Mutating a nanobody against an Amycolatopsis flavoprotein

Target, a flavoprotein from Amycolatopsis (possibly one domain of it): MSSERRGGLLISASCDHHDPEQLAVDALGWSGALVKDITLFCSRVSVLAHVDHEAHELRQQTNTPPVVDRPAVAMWEWPEFTAPPSAVKLVAVMAIGSRWQSAMKAVSGFAGFSSTVLILPQDAPAPSSCVAMAERYGVWVVRSGRAGAVIDHQGRVGPVATSRPTTVTRWTEELVYARLVQDGLIEASPAR

Starting binder, a 115-residue nanobody: QVQLQESGGGLVQPGGSLRLSCAASGSISSFNSMGWYRQPPGKQREWVATIYRGGNTEYADSVKGRFAISRDNAKNTVYLQMNDLKPEDTAVYYCNAHSRSGRSWGQGTQVTVSS

Co-folded model of the target and the binder:
């Protein structure tokens, strides 16, 4: 059994796999639960979210699990319904890609939700055209290469000032909440 | 099943410090998150702090800036450094851990902040 461990050799004595999202979050100094590889509005992104544990515990106590059905979330706009509290606040939506144009497209639509981050999985500085576009759209640019993560451009913190919460905003929070529970990042069952 | 055991509780004066430890009977690297909860006398258990597998952390507003959660994967131990303790921090402190397949809770350790 000593000869083979999941790919055989532990040649990397540090067990240090390259994790561009985690490196970017560390370099940014932001906290929260990191949900990787989630599809939001046909874009594959990663999300950093704050968990409102009081709201989460209340939802467990009242048996109101995450609601991923968009029409069901839309019903909460009606006065005869009482929406459960949101257990999630979006900190950042992040897209990774070696082709920065595609990653920029993937993340730029989330300006109304949170900070937006483009992650380049490279050691080389971001191209000047990438930085120019990021400045225009308020997008953070972080290169997360094997040498570490470097912030090449500071973007906007939080959603654009003119944004306001919508049913789509609330539905996005529910989708992230469902993934946090599904992935075991927060407690699925209350202690008695 | 991984078992969790808290230690480091005790009696401390306001403004003092304590460090809680949560030792796991197995590898903590398999959990997606680990954290601390507390139950004050006569109240419901409340969340205190969480550390995620990647090392990022979150804190309840009541403890931000005073408490720090950390872990040592080699020792299979999670810590809660508690500084500037206040009487309202008096509680039984519980460690927990989560994965996709389940959760574990410790038995708790008493922290009493009293002059």
């Amino acid at each position: 059994m000593s000869s083979e461990r999941r790919g055989g050799l532990l040649i990397s004595a540090s067990c240090d796999h390259h994790d561009p999202e985690q490196l970017a979050v560390d370099a940014l100094g932001w906290s929260g639960a990191l949900v990787k590889d989630i599809t939001l509005f046909c874009s594959r992104v990663s999300v950093l979210a704050h968990v409102d544990h009081e709201a989460h515990e209340l939802r467990q106590q009242t048996n109101t699990p995450p609601v991923v059905d968009r029409p069901a979330v839309a019903m909460w706009e009606w006065p005869e319904f009482t929406a459960p509290p949101s257990a999630v606040k979006l900190v950042a939506v992040m897209a990774i890609g070696s082709r920065w144009q595609s990653a920029m497209k993937a993340v730029s639509g989330f300006a109304g939700f949170s900070s937006t981050v483009l992650i380049l999985p490279q050691d080389a500085p971001a191209p000047s055209s990438c930085v120019a576009m990021a400045e225009r759209y308020g997008v953070w640019v972080v290169r997360s290469g094997r040498a570490g993560a470097v912030i090449d451009h500071q973007g906007r913190v939080g959603p654009v000032a003119t944004s306001r919460p919508t049913t789509v905003t609330r539905w996005t929070e529910e989708l992230v909440y469902a993934r946090l529970v599904q992935d075991g990042l927060i407690e699925a069952s209350p202690a008695r | 099943q991984v078992q969790l055991q808290e230690s480091g509780g005790g009696l401390v004066q306001p403004g003092g410090s304590l460090r809680l430890s949560c030792a796991a009977s197995g590898s903590i690297s398999s959990f997606n998150s680990m954290g601390w909860y507390r139950q004050p006398p006569g109240k419901q258990r409340e969340w205190v702090a969480t550390i995620y597998r990647g090392g990022n952390t979150e804190y309840a507003d009541s403890v931000k800036g005073r408490f720090a959660i950390s872990r040592d994967n080699a020792k299979n131990t999670v810590y809660l450094q508690m500084n500037d303790l206040k009487p309202e921090d008096t509680a039984v402190y519980y460690c927990n851990a989560h994965s996709r397949s389940g959760r574990s809770w410790g038995q708790g350790t008493q922290v009493t902040v009293s002059s």

The site spans the target's loop residue G32, strand residues A33, H50 and V51, helical Q22 and H53, and the stretch from D183 to E187. The binder's CDR2 meets Q22, G32, A33, H50, V51 and L185, its framework W47 rests on H53, and CDR1 and CDR3 share the D183–E187 stretch. Numbering is sequential along each chain, not by an antibody scheme.

All structures and binding effects here are computed, not measured.

Round 1. Following G54D, E58Q and R100Q, the binder is predicted to bind more tightly. Q58 still lies against target H50 and hydrogen-bonds to the V51 backbone, but gives up the glutamate's hydrogen bond to H50 and its contact with G32. D54 only grazes target Q22 and L34, where glycine made a backbone hydrogen bond to Q22, and Q100 loses the salt bridge to target D183. Elsewhere, binder N32 gains a hydrogen bond to the target's G184 backbone, and the bond to the G32 backbone passes from binder N56 to the T57 main chain. These new bonds may help, but no single mutation can be credited. All three are carried forward in the new running best.

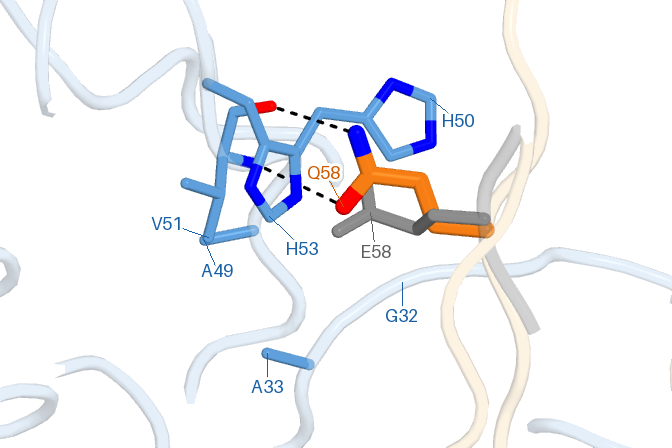
E58Q near target G32, H50 and V51, with the old side chain gray, the new one orange and target residues blue. In every panel, a dashed line is a polar contact in that particular model; the description keeps to bonds found in a majority of the models.

Round 2. The predicted verdict on S33L, T50V and Y52I is a large setback, and no reliable pose emerges. In the running best, binder S33 hydrogen-bonds to the target's L185 backbone, T50 brushes H53, and Y52 lies against G32, A33 and L185. Removing the serine hydroxyl or the aromatic ring could each be costly. The mutations are dropped.

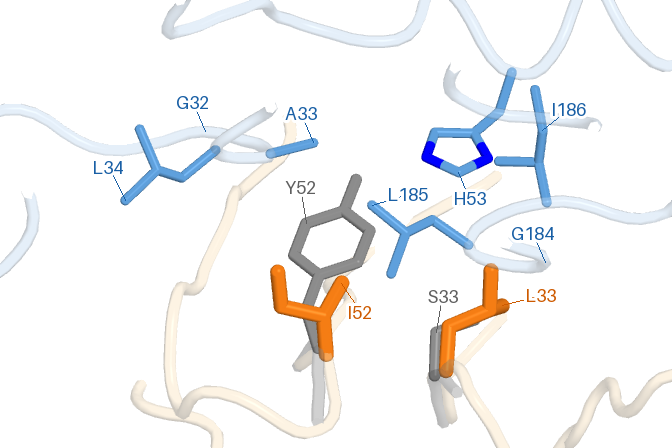
Y52I and S33L, overlaid on the earlier pose, near target G32, A33 and L185.

Round 3. For the binder carrying N56L, predicted association is strongly disfavored relative to the running best. The N56 amide hydrogen-bonds to target Q22. Leucine is similar in size but cannot make that bond, and the variant has no dependable pose, which suggests that Q22 needs a polar partner. N56 stays.

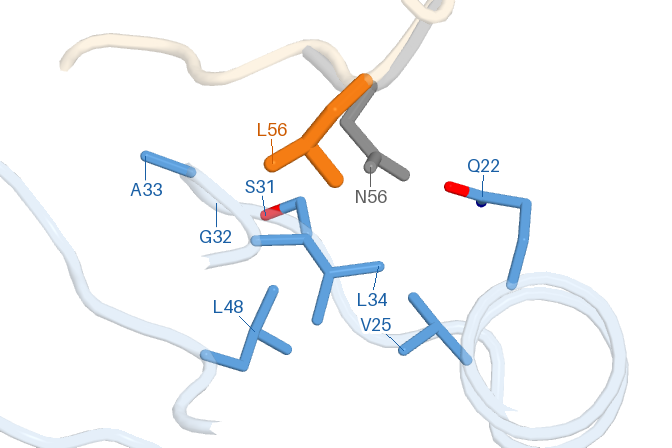
N56L, overlaid on the earlier pose, near target Q22 and G32.

Round 4. The computed call for Y52V is a large loss. The tyrosine ring covers target G32, A33 and L185, linking two segments far apart in sequence. Valine is probably too short to span them, and the complex cannot be modelled with confidence. Y52 is retained, and its replacement may also be enough to explain round 2.

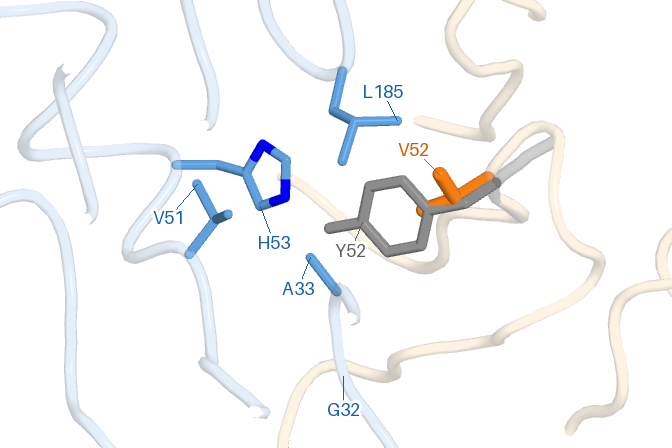
Y52V, overlaid on the earlier pose, near target G32, A33 and L185.

Round 5. The R103L variant is predicted to bind far less strongly than the running best. R103 forms salt bridges with target E57 and E187 and lies along the latter. Leucine offers these carboxylates neither charge nor hydrogen bonds, a likely reason that no convincing pose is found. R103 stays.

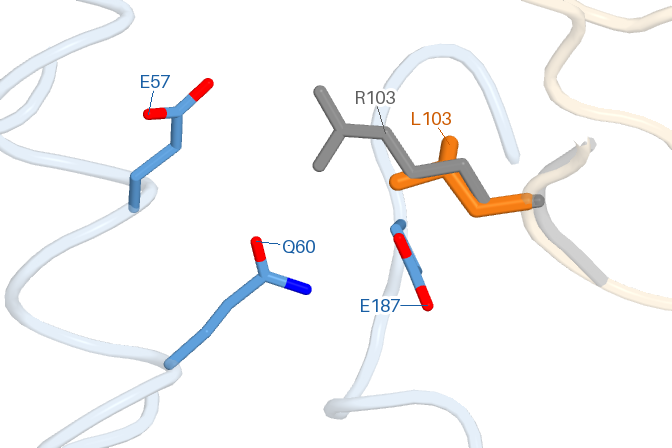
R103L, overlaid on the earlier pose, near target E57, Q60 and E187.

Round 6. Introducing T57I and N96I is expected to raise binding. Binder I57 keeps the threonine's main-chain hydrogen bond with target G32, and position 96 has no stable target contact before or after. Binder Q100 gains a hydrogen bond to the target's Q182 backbone. Contacts at the mutated positions do not explain the gain. Both mutations join the running best.

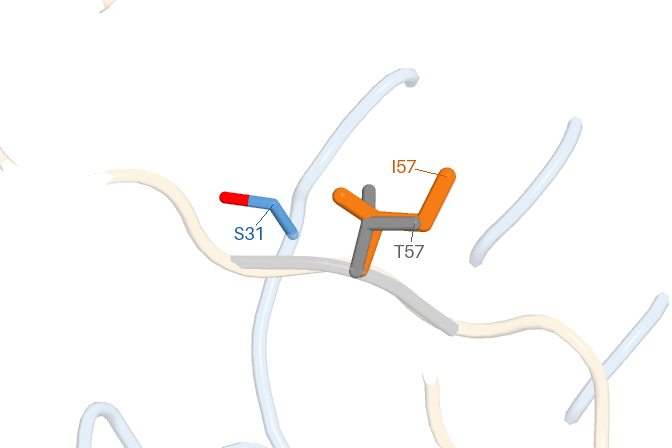
T57I beside target S31.

Round 7. Following Q100R, the binder is predicted to bind about as tightly as the running best. Q100 hydrogen-bonds to the backbone of target Q182 and D183, whereas the restored arginine only skims them and does not recover its original salt bridge. Neither interaction appears decisive, and Q100 is kept.

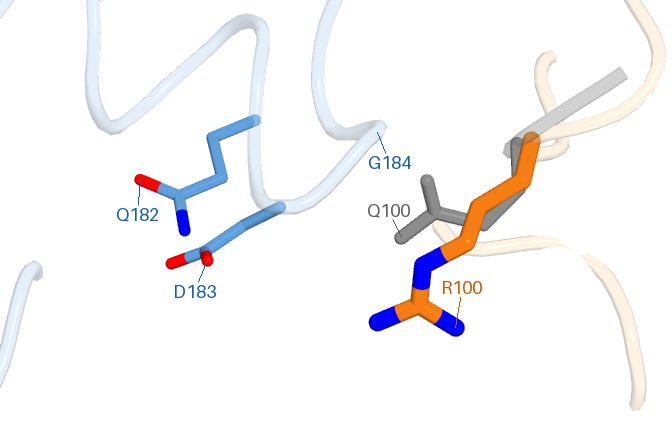
Q100R near target Q182, D183 and G184.

Round 8. In the prediction, Y52Q with I57V amounts to a large setback, with no trustworthy pose. Glutamine replaces the ring over target G32, A33 and L185 with a flexible polar chain, while valine shortens the residue whose main chain bonds to G32. Round 4 makes the lost tyrosine the likelier cause, though the two are not separated. Neither is adopted.

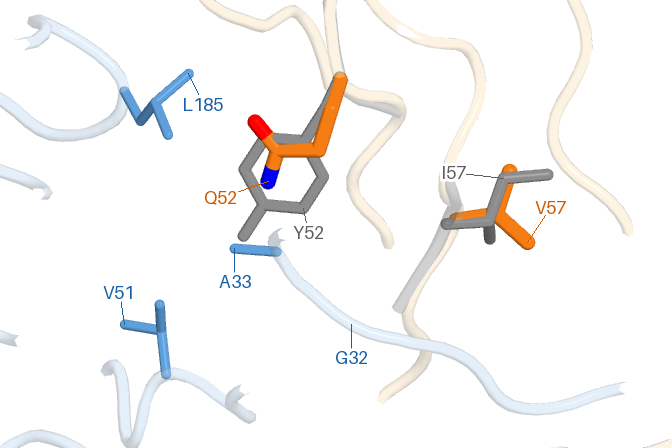
Y52Q and I57V, overlaid on the earlier pose, near target G32, A33 and L185.

Round 9. For the binder carrying H98L, modelled association is favored over the running best. Histidine touches and hydrogen-bonds to target E187, while leucine forgoes that bond and lies against both I186 and E187. Binder N32 and S33 lose their backbone-directed hydrogen bonds to target D183 and L185, respectively, and N32 no longer rests on L185. The added nonpolar contact with I186 plausibly outweighs these losses. H98L enters the running best.

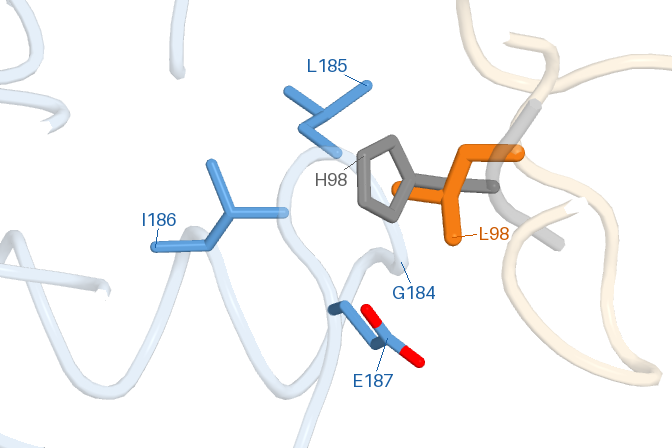
H98L near target I186 and E187.

Round 10. The predicted call for N56T, L98Q and R103S is a large loss, and the pose is unresolved. Threonine shortens the partner of target Q22, glutamine puts a polar group by I186, and serine removes the charge paired with E187. Any of these could be responsible, and all are discarded.

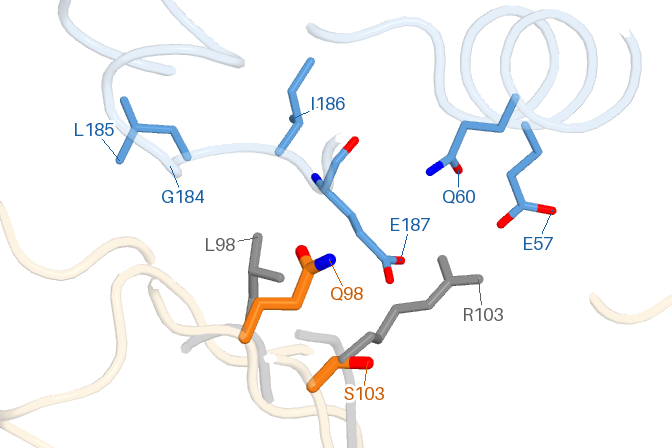
L98Q and R103S, overlaid on the earlier pose, near target E57, I186 and E187.

Round 11. The I57T reversion is predicted to bind far less strongly than the running best. The main-chain hydrogen bond with target G32 survives, so the contacts do not account for the drop. Isoleucine may support the local shape of CDR2, and this result suggests that it contributed to the gain in round 6. I57 stays.

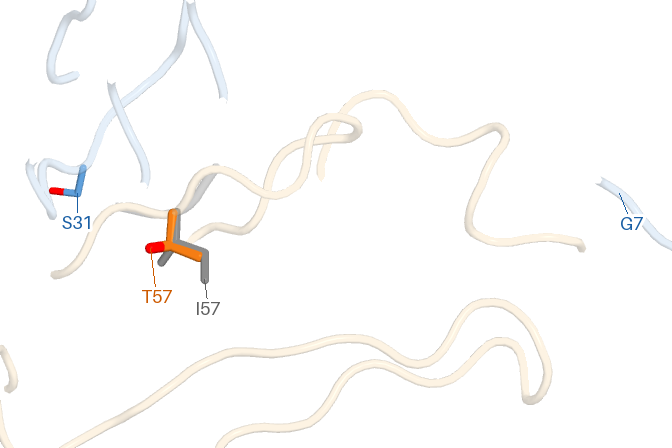
I57T near target G7 and S31.

Round 12. Introducing Y52D, D54Y and L98T is expected to lower binding sharply, and no credible pose results. Aspartate puts a charge where the ring meets target A33 and L185, tyrosine adds bulk by Q22 and L34, and threonine offers I186 less nonpolar surface. The result fits the other Y52 replacements without isolating a cause. None is kept.

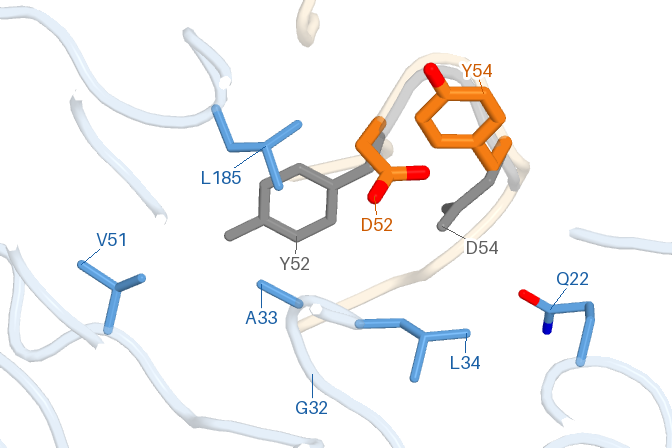
D54Y and Y52D, overlaid on the earlier pose, near target Q22, A33, L34 and L185.

Round 13. Following G55Y and Q58M, the binder is predicted to bind far less tightly, and its placement is uncertain. Q58 rests on target H50 and hydrogen-bonds to the V51 backbone, a bond that methionine's side chain is ill suited to make. G55 has no lasting target contact, but glycine may permit a turn that tyrosine strains. Both mutations are dropped.

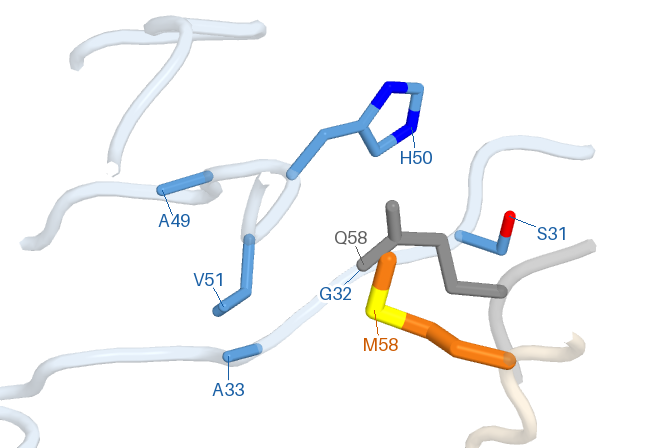
Q58M near target H50 and V51.

Round 14. The forecast for N56F with R103G is a large setback, with no well-defined pose. Phenylalanine cannot hydrogen-bond to target Q22, and glycine cannot form the salt bridge with E187. The pair removes the interactions implicated in rounds 3 and 5, and is not carried forward.

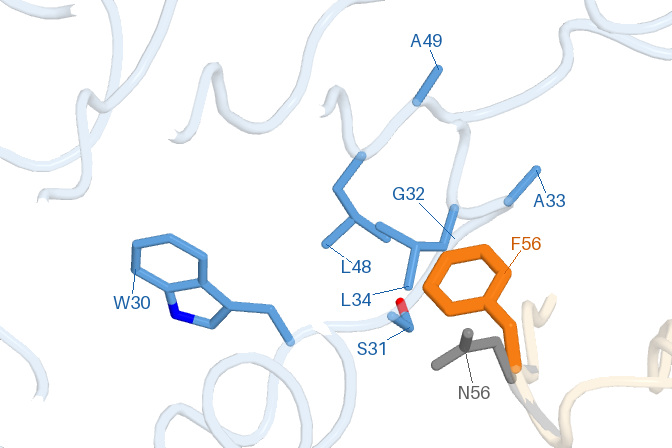
N56F, overlaid on the earlier pose, near target S31, G32 and L34.

Round 15. For the binder carrying G55A and N56S, predicted association is strongly disfavored, and no pose is assigned with confidence. Serine is polar but may be too short to reach target Q22 as asparagine does. Alternatively, alanine at the noncontacting position 55 may restrict the loop. The running best is unchanged.

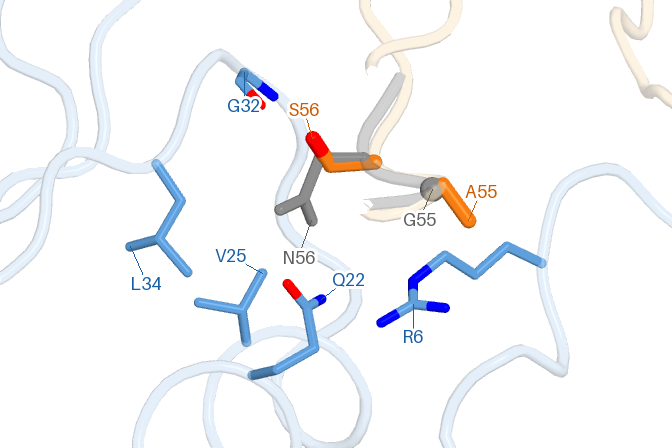
N56S and G55A, overlaid on the earlier pose, near target Q22, G32 and L34.

Round 16. The computed call for D54N, N56Y and I57F is a loss, and the pose shifts. Y56 gives up the hydrogen bond to target Q22 and settles against S31 and G32. N54, where aspartate made only glancing contact, now touches Q22 and hydrogen-bonds to it and to the G32 backbone. F57 loses the main-chain bond with G32. Binder N32 and S33 regain the contacts lost in round 9, but N32 leaves target G184, and binder Y37 loses a hydrogen bond to target E57. By taking over Q22, N54 may explain why this loss is milder than with other N56 replacements. The mutations are not kept.

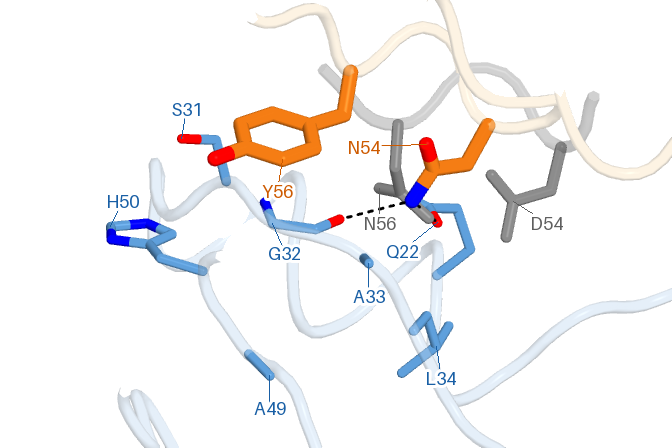
N56Y and D54N near target Q22, S31 and G32.

Round 17. The variant with G55N and L98G is predicted to bind far less strongly than the running best and has no reliable pose. Glycine at 98 removes the side chain lying on target I186 and E187, while asparagine at 55 replaces a flexible residue with no steady target contact. Their effects cannot be separated, and both are discarded.

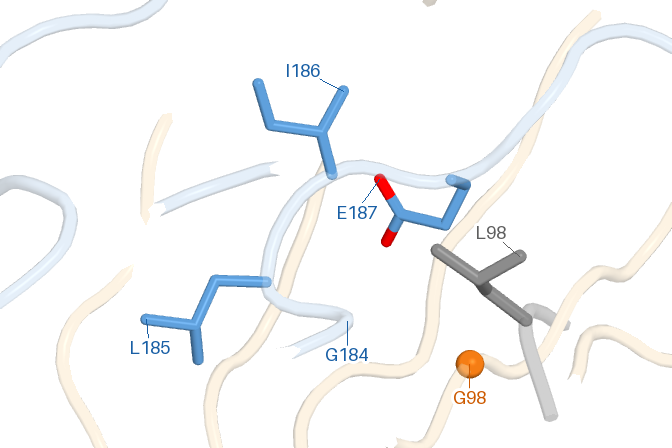
L98G, overlaid on the earlier pose, near target I186 and E187.

The best design overall is that of round 9, carrying G54D, T57I, E58Q, N96I, H98L and R100Q. Its modelled interface is confident, and it is predicted to bind far better than the starting nanobody.

Final binder: QVQLQESGGGLVQPGGSLRLSCAASGSISSFNSMGWYRQPPGKQREWVATIYRDGNIQYADSVKGRFAISRDNAKNTVYLQMNDLKPEDTAVYYCIALSQSGRSWGQGTQVTVSS

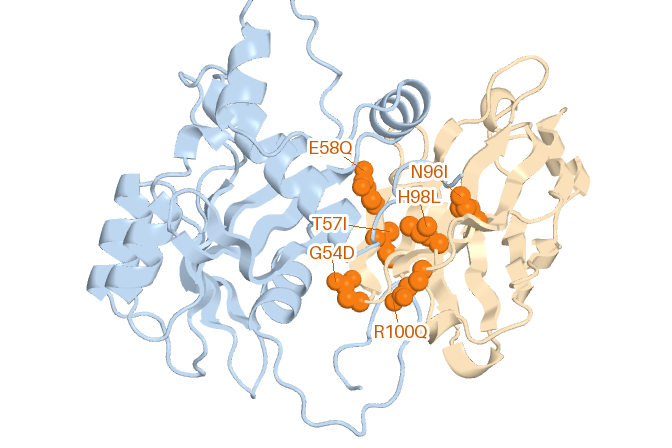
The final complex, with the target pale blue, the binder pale orange and side chains that differ from the start as orange spheres.

For this target, the predictions favor a binder with tyrosine at 52 across target A33 and L185, an asparagine amide at 56 for Q22, and a positive arginine at 103 for E187. They prefer leucine to histidine at 98, against I186, and isoleucine to threonine at 57, where the main chain bonds to G32. Single mutations support each of these choices. Binder Q58 at target H50 and V51, N32 at G184, Y37 at E57 and W47 at H53 complete the interface, though none is tested alone. Position 100 accepts glutamine or arginine.

The predictions argue against shrinking binder Y52, leaving target Q22 without a hydrogen-bond partner, or removing the charge at binder position 103. Binder G55 is also best left alone, with the caveat that it is only ever changed alongside a contacting residue.